Side-chain swaps in a minibinder against a DPP IV N-terminal domain-containing protein

The starting design is a 94-residue helical minibinder, modelled with its first two helices lying against a DPP IV N-terminal domain-containing protein from Caulobacteraceae.

Target sequence, possibly a single domain of the protein: MRTLLLASTILLSAGSAVAQETPSNILTPERVFSSPSLNGPVAKGVSLSPDGQLVAFLRSREDNVDVQDLWAAPTGEGEPYKLIDARALVPDAGELSEAEKARRERMRISARGVVEYAWDQQGRYILAPLEGDIFLASRADGKVRRLTETPADEIDAKVSPKGNYVSWVRDQNLVIYDLATGKETPITDDGAGLITWATAEFIAQEEMDRDTGYW

Starting binder: HDGLLDERIRRLFRALVKLMFRFPGRSFREFLPVFLEIARHASREQRRELQRIIDEEYERLRRRGPPGFPDHEQSRRNFRTLTRAVRRLIREDS

Folding the sequences together gives this model.
Amino acid sequence: MRTLLLASTILLSAGSAVAQETPSNILTPERVFSSPSLNGPVAKGVSLSPDGQLVAFLRSREDNVDVQDLWAAPTGEGEPYKLIDARALVPDAGELSEAEKARRERMRISARGVVEYAWDQQGRYILAPLEGDIFLASRADGKVRRLTETPADEIDAKVSPKGNYVSWVRDQNLVIYDLATGKETPITDDGAGLITWATAEFIAQEEMDRDTGYW
Amino acid sequence: HDGLLDERIRRLFRALVKLMFRFPGRSFREFLPVFLEIARHASREQRRELQRIIDEEYERLRRRGPPGFPDHEQSRRNFRTLTRAVRRLIREDS
Repeated sequence: MRTLLLASTILLSAGSAVAQETPSNILTPERVFSSPSLNGPVAKGVSLSPDGQLVAFLRSREDNVDVQDLWAAPTGEGEPYKLIDARALVPDAGELSEAEKARRERMRISARGVVEYAWDQQGRYILAPLEGDIFLASRADGKVRRLTETPADEIDAKVSPKGNYVSWVRDQNLVIYDLATGKETPITDDGAGLITWATAEFIAQEEMDRDTGYW
Repeated sequence: HDGLLDERIRRLFRALVKLMFRFPGRSFREFLPVFLEIARHASREQRRELQRIIDEEYERLRRRGPPGFPDHEQSRRNFRTLTRAVRRLIREDS
């Protein structure tokens, strides 16, 4: 009896050693900021700028709780404001494509308007898909630029690390958009598609960075 | 630096407290769950630092009285609710 209890205690002690290697209940920047809404400890729709001076958040509209806008607020002094007004930018949003409806079901997204967004690495921009097109909000002046206006969906949009380009997938092809000129450059054209964002970012970096390191 | 919280995390929680009390109507109900969801993953020592952040931010809001700050009675009830919730988390095993 005593020997069996000691063996059980030893097995529980091995579990304690695993707990020491496994993060206990502690907040770290990695846990809070590494994944904005879907899988991290941070609640969906709230994201702090990289420098910690501005918090972005989604909020349902007063006139339609099923439609969300993007708001921002200083972490110091200052009042909250709308950064992306979904209905002002896309007043006549139509039906979602069947592919987008399926994606939203998998992602458990039921709202319209702004439903996802991300800060760029430098905290100069917020990139948001809105009703099938890509919008870029500038932090400095609050202006929102519509980057696409096509019947096709653009997905998996990302601002390049230095903030000079935006990439997305359209019709299973990687496209690079130059923020300075407004020119799109298709990087792939065979429709084989990119499997992951890591593959897309690697290709974009190789195509753009080999010339000047401008990516 | 008098706590265990990273500065970016401290700024996030300060912002959440400010937002809880900023908008008339539903703002407390909108942001309290966000605050508590993140706070559940904090260590006991970090949860104590969160209570200090709540106290500091509420006192700042009271002294400055910005436009749109909720009336004093509802703000006091909301502050007590937030404080009780965090103190409960401090007492719980992680």

All structures here are computed, and the effect of each swap is inferred from a prediction of the interface, not measured.

Along the binder's first helix, I9 nestles among target L27, P29, V32 and F33, while K18 hydrogen-bonds to the target's backbone. Just past that helix, binder F23 rests against target R59, W71 and P80. The second helix runs back across target F57 and V46 toward L27.

What happens with V to M at position 34 and E to I at position 37? Both lie in the second helix, where V34 touches target A43 and V46 and E37 has no steady partner.

Predicted affinity falls sharply, and the starting design remains the current lead. The mutant cannot be placed reliably on the target. Methionine may crowd the site, but the two swaps cannot be judged separately.

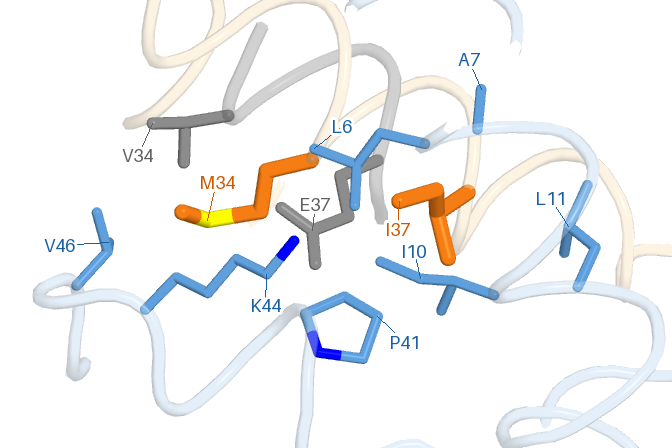
V to M at 34 and E to I at 37 near target P41, K44 and V46, with old side chains gray, new ones orange and target residues blue. These views use one predicted model apiece and draw its polar contacts as dashes; a bond that most other predictions lack is treated as absent in the text.

In the first helix, binder R11 touches target G52 and T75 and hydrogen-bonds to the G52 backbone. What does R to L at position 11 do?

Predicted affinity rises, making this mutant the current lead. Leucine keeps both neighbors without the hydrogen bond, and binder R8 gains a bond to the backbone of target S49. This patch probably suits an uncharged side chain, since arginine is costly to shield from water.

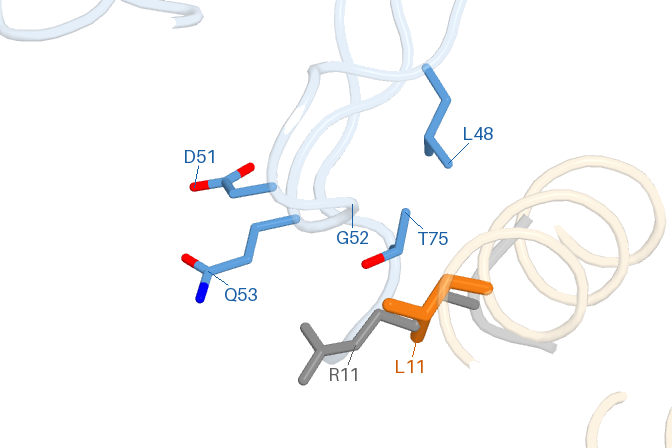
R to L at 11, beside target L48, G52 and T75.

How does the binder respond to L to K at position 12, K to E at 18, F to M at 31 and I to H at 38? L12 touches target F33 and L48, K18 bonds to the backbone of target P74, G76 and G78, F31 meets target V46 and F57, and I38 meets target L27.

There is a large fall in predicted affinity, and the swaps are dropped. No dependable binding arrangement emerges. Putting charge into a greasy patch and removing lysine's hydrogen-bond donor are both plausible causes.

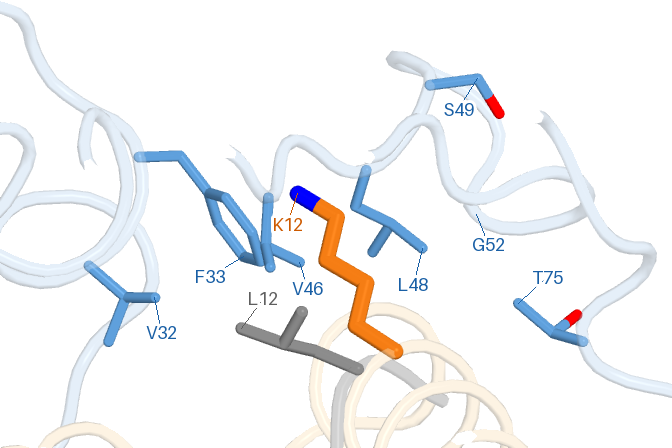
L to K at 12, overlaid on the earlier design's pose near target F33 and L48.

Binder D6 touches target P29, R8 reaches target F33, S49 and P50, I9 fills the patch from target L27 to F33, and I38 leans on target L27. What follows from D to S at position 6, R to S at 8, I to L at 9 and I to N at 38?

Predicted affinity falls, so the current lead stands. The binder shifts, S6 has no steady contact, S8 only grazes target L48, and L9 and N38 scarcely reach target L27. Looser packing around L27 is a likely contributor, though no single swap can be blamed.

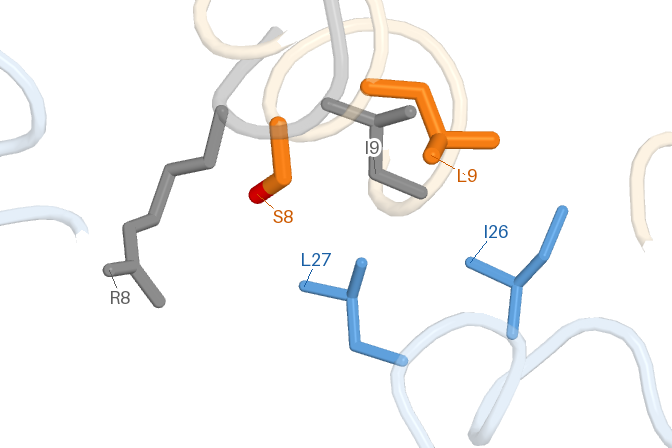
I to L at 9 and R to S at 8 with target I26 and L27, the old binder overlaid on the new pose.

What about E to Q at position 30 with E to R at position 37? In the second helix, E30 now only brushes target R59, and E37 has no lasting contact.

This pair raises predicted affinity and is carried forward. Q30 hydrogen-bonds to the backbone of target L58, and R37 to that of target L38 and N39. Unlike glutamate, both side chains can donate to backbone carbonyls, which may explain the gain.

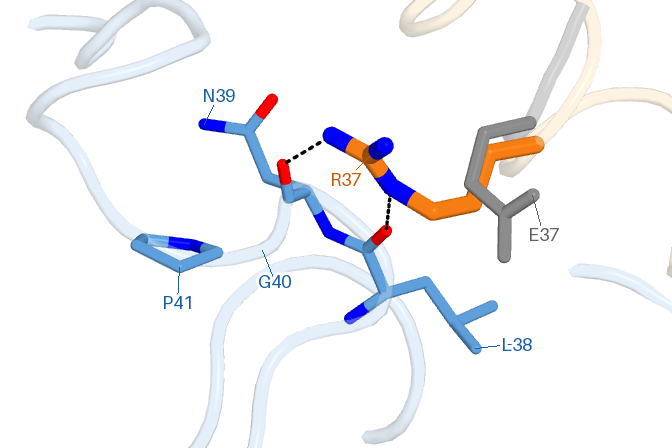
E to R at 37, beside target L38 and N39.

Binder L19 rests on target F57, P33 has no steady partner, R37 bonds to target L38 and N39, and I38 touches those residues and target L27. How does a mutant fare with L to I at position 19, P to G at 33, R to E at 37 and I to V at 38?

Predicted affinity rises, and the mutant becomes the current lead. I19 reaches target A73 as well as F57, V38 retains target L27, and G33 makes no steady contact. The backbone bonds from positions 30 and 37 disappear, so they seem dispensable here. A better fit at 19, or removal of a helix-distorting proline, could outweigh their loss.

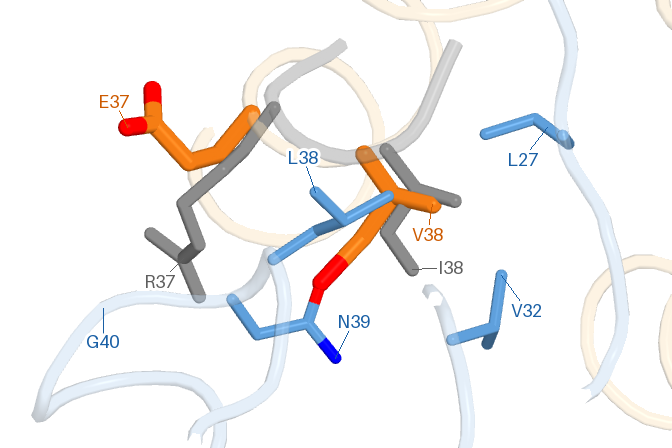
I to V at 38 and R to E at 37, near target L27, L38 and N39.

What comes of R to L at position 8, L to V at 12, F to Q at 23 and V to I at 38? R8 lies against target F33 and L48, L12 against target F33 and V55, F23 against target F57, R59, W71 and P80, and V38 against target L27.

Predicted affinity falls steeply, and none of these swaps is kept. The binder's placement becomes uncertain. Earlier leads tolerated I38, so suspicion rests on the other swaps, perhaps especially the exchange of a well-surrounded aromatic ring for polar glutamine.

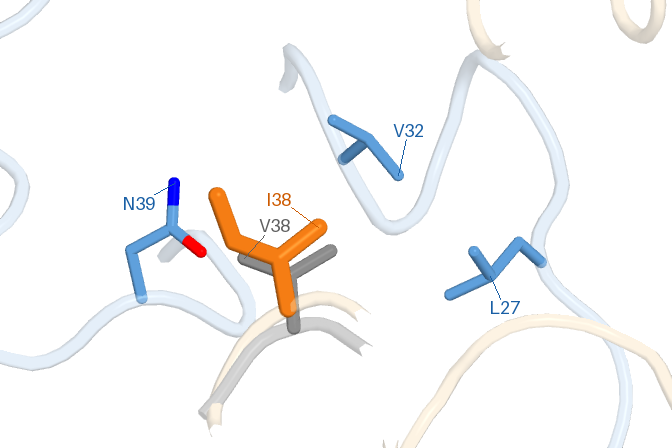
V to I at 38, overlaid on the earlier design's pose near target L27, V32 and N39.

Binder L11 touches target G52 and T75, while H41 hydrogen-bonds to target R31 and pairs backbone to backbone with target I26. What is the effect of L to A at position 11 and H to Q at position 41?

Predicted affinity holds about level, leaving the current lead in place. A11 still touches T75, and Q41 keeps the backbone pairing, which needs no particular side chain. The bond to R31 and the salt bridge from binder R22 to target E79 vanish at little apparent cost.

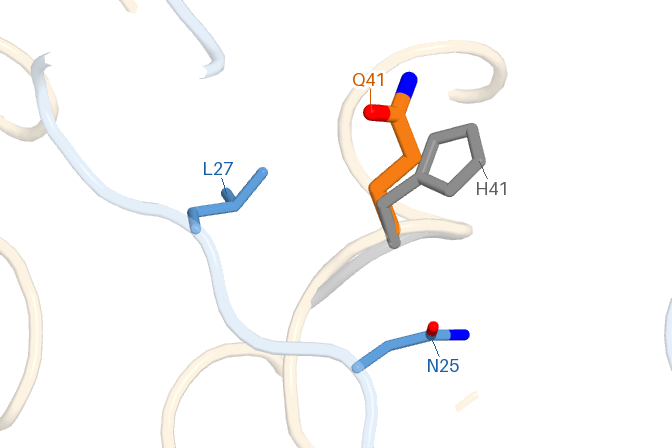
H to Q at 41 near target N25 and L27, the old binder overlaid on the new pose.

Where do F to Y at position 31 and R to H at position 60 take the design? F31 sits against target V46 and F57, and R60, in the third helix, skims target E77.

Predicted affinity hardly moves, and the mutant is set aside. Y31 preserves the ring's contacts and bonds to the backbone of target L58, while H60 bonds to target E77. These new hydrogen bonds may merely replace bonds to water.

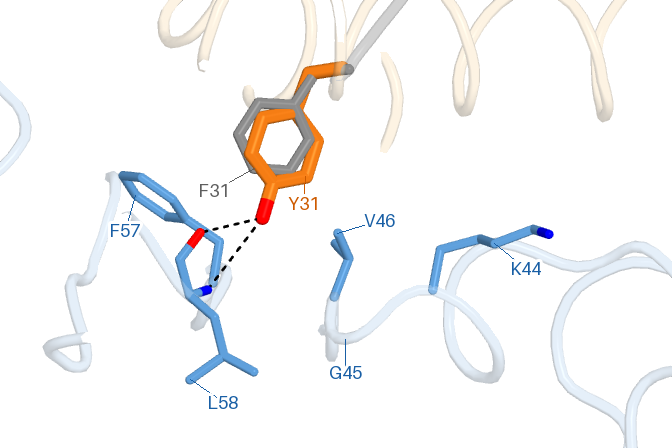
F to Y at 31, beside target V46, F57 and L58.

With binder L11 lying against target G52 and T75, what does L to Y at position 11 bring?

Predicted affinity is essentially unchanged, so leucine stays. Tyrosine touches the same residues. Since alanine also appears tolerated, the earlier gain here probably owes more to removing arginine than to leucine's shape.

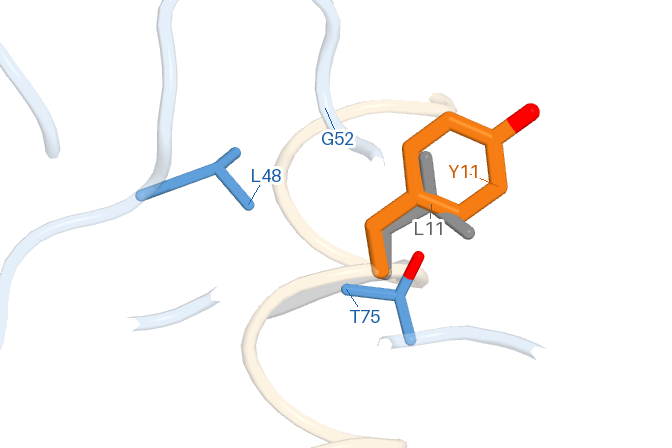
L to Y at 11, near target L48, G52 and T75.

In the second helix, R26 touches target V65, and F31 covers target V46 and F57. How do R to M at position 26 and F to A at position 31 play out?

The result is a fall in predicted affinity, and the current lead is retained. Neither new side chain holds a steady contact. Alanine is probably too short to cover the hydrophobic strand surface that phenylalanine and tyrosine reach, although the swap at 26 may contribute.

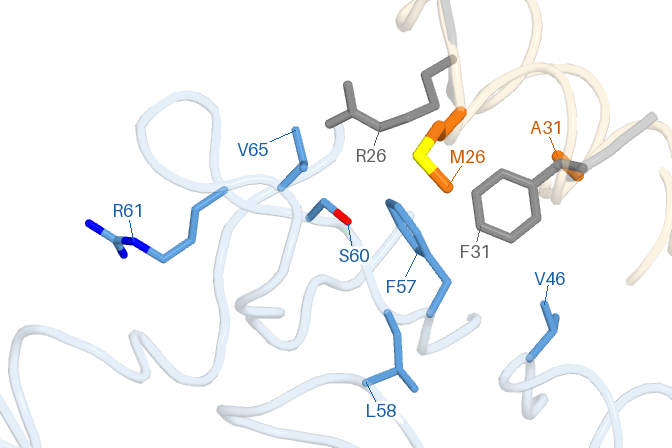
R to M at 26 and F to A at 31, with target V46, F57 and V65.

What results from R to A at position 22 and D to E at position 93? R22, in the first helix, forms a salt bridge with target E79 and touches P80, while D93, near the binder's end, grazes target N25.

Predicted affinity stays much the same, and the pair is not adopted. A22 still meets P80, and E93 remains marginal. The salt bridge seems to add little, perhaps because water competes for both charges.

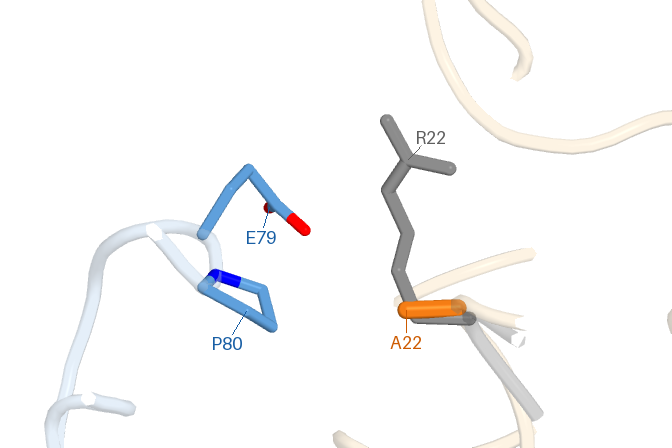
R to A at 22, beside target E79 and P80.

Binder K18 bonds to the backbone of target P74, G76 and G78. Q46, in the third helix, touches target I26 and bonds to the L27 backbone, while binder R64 and P66 brush target E77 and E79, respectively. What happens with K to E at position 18, Q to L at 46, R to K at 64 and P to L at 66?

Predicted affinity falls a long way, and the mutant is discarded. The binder shifts, E18 only skims its former partners, and L46 and L66 lack steady contacts, though K64 forms a salt bridge with target E77. The lost backbone bonds are a likely cause, as neither glutamate nor leucine has a side-chain donor to replace them.

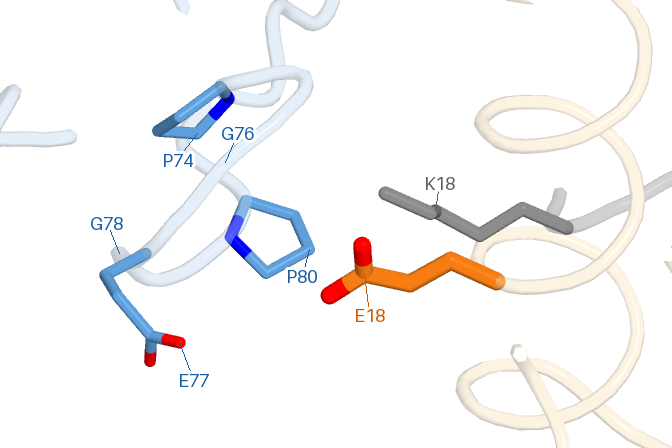
K to E at 18, near target P74, G76 and G78.

How does the design fare with R to G at position 8, R to W at 26, R to K at 40 and S to N at 43? R8 touches target F33 and L48, R26 meets target V65, R40 grazes target N25, and S43 pairs with the N25 backbone.

The fall in predicted affinity is large, so the current lead stays. W26 adds contact with target S60, but G8 and N43 make only glancing contacts and K40 has no steady one. Binder positions 41 and 43 both lose their backbone pairing. That loss, or glycine loosening the first helix, may be responsible.

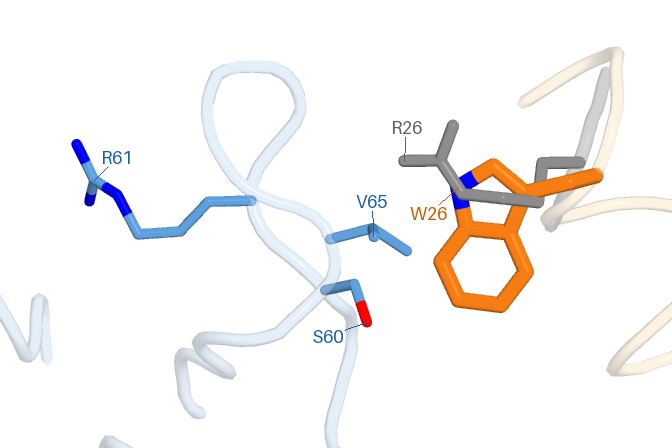
R to W at 26, beside target S60, R61 and V65.

Binder R64, in the third helix, only brushes target E77 in the current lead. What does R to N at position 64 do?

Predicted affinity shows no real change, and arginine is kept. N64 has no steady partner, suggesting that this peripheral contact matters little.

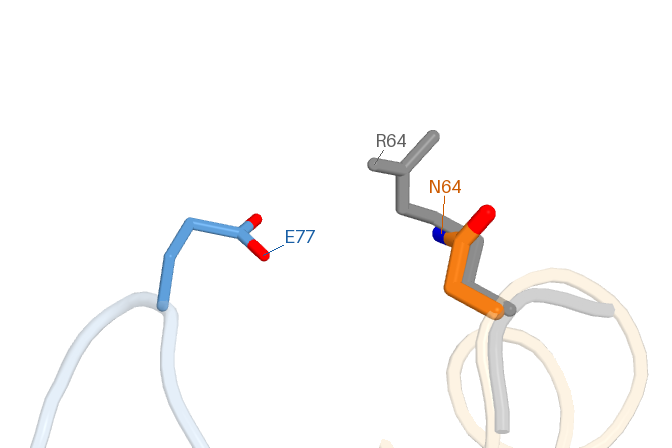
R to N at 64, with target E77.

The best design overall comes from the sixth mutant, and its predicted affinity is far above that of the start. It carries R to L at 11, L to I at 19, E to Q at 30, P to G at 33 and I to V at 38, with position 37 back at its original E.

Final binder: HDGLLDERIRLLFRALVKIMFRFPGRSFRQFLGVFLEVARHASREQRRELQRIIDEEYERLRRRGPPGFPDHEQSRRNFRTLTRAVRRLIREDS

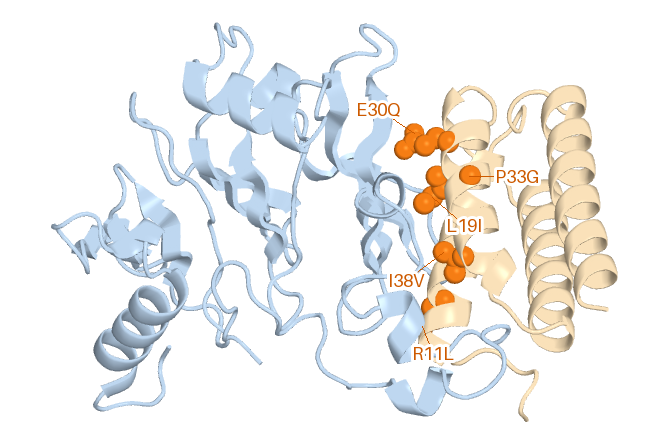
The final complex, with the target pale blue, the binder pale orange and side chains that differ from the start as orange spheres.

The predictions favor a hydrophobic binder face: I9, L12, F13 and V38 around target L27 and F33, I19 against target F57 and A73, F23 beside target W71 and P80, and an aromatic ring at 31 over target V46 and F57. They also favor an uncharged residue at binder position 11, side-chain donors such as K18 and Q46 for the target's backbone, and backbone pairing from binder positions 41 and 43. Peripheral polar contacts with target E77 and E79 appear to add little.

The swaps to avoid are those that put polar or much smaller residues on the hydrophobic face, reverse the charge at 18, or replace R8, along with the pairing of M34 and I37. These cautions come from mutants with several swaps, so each position's share remains an inference.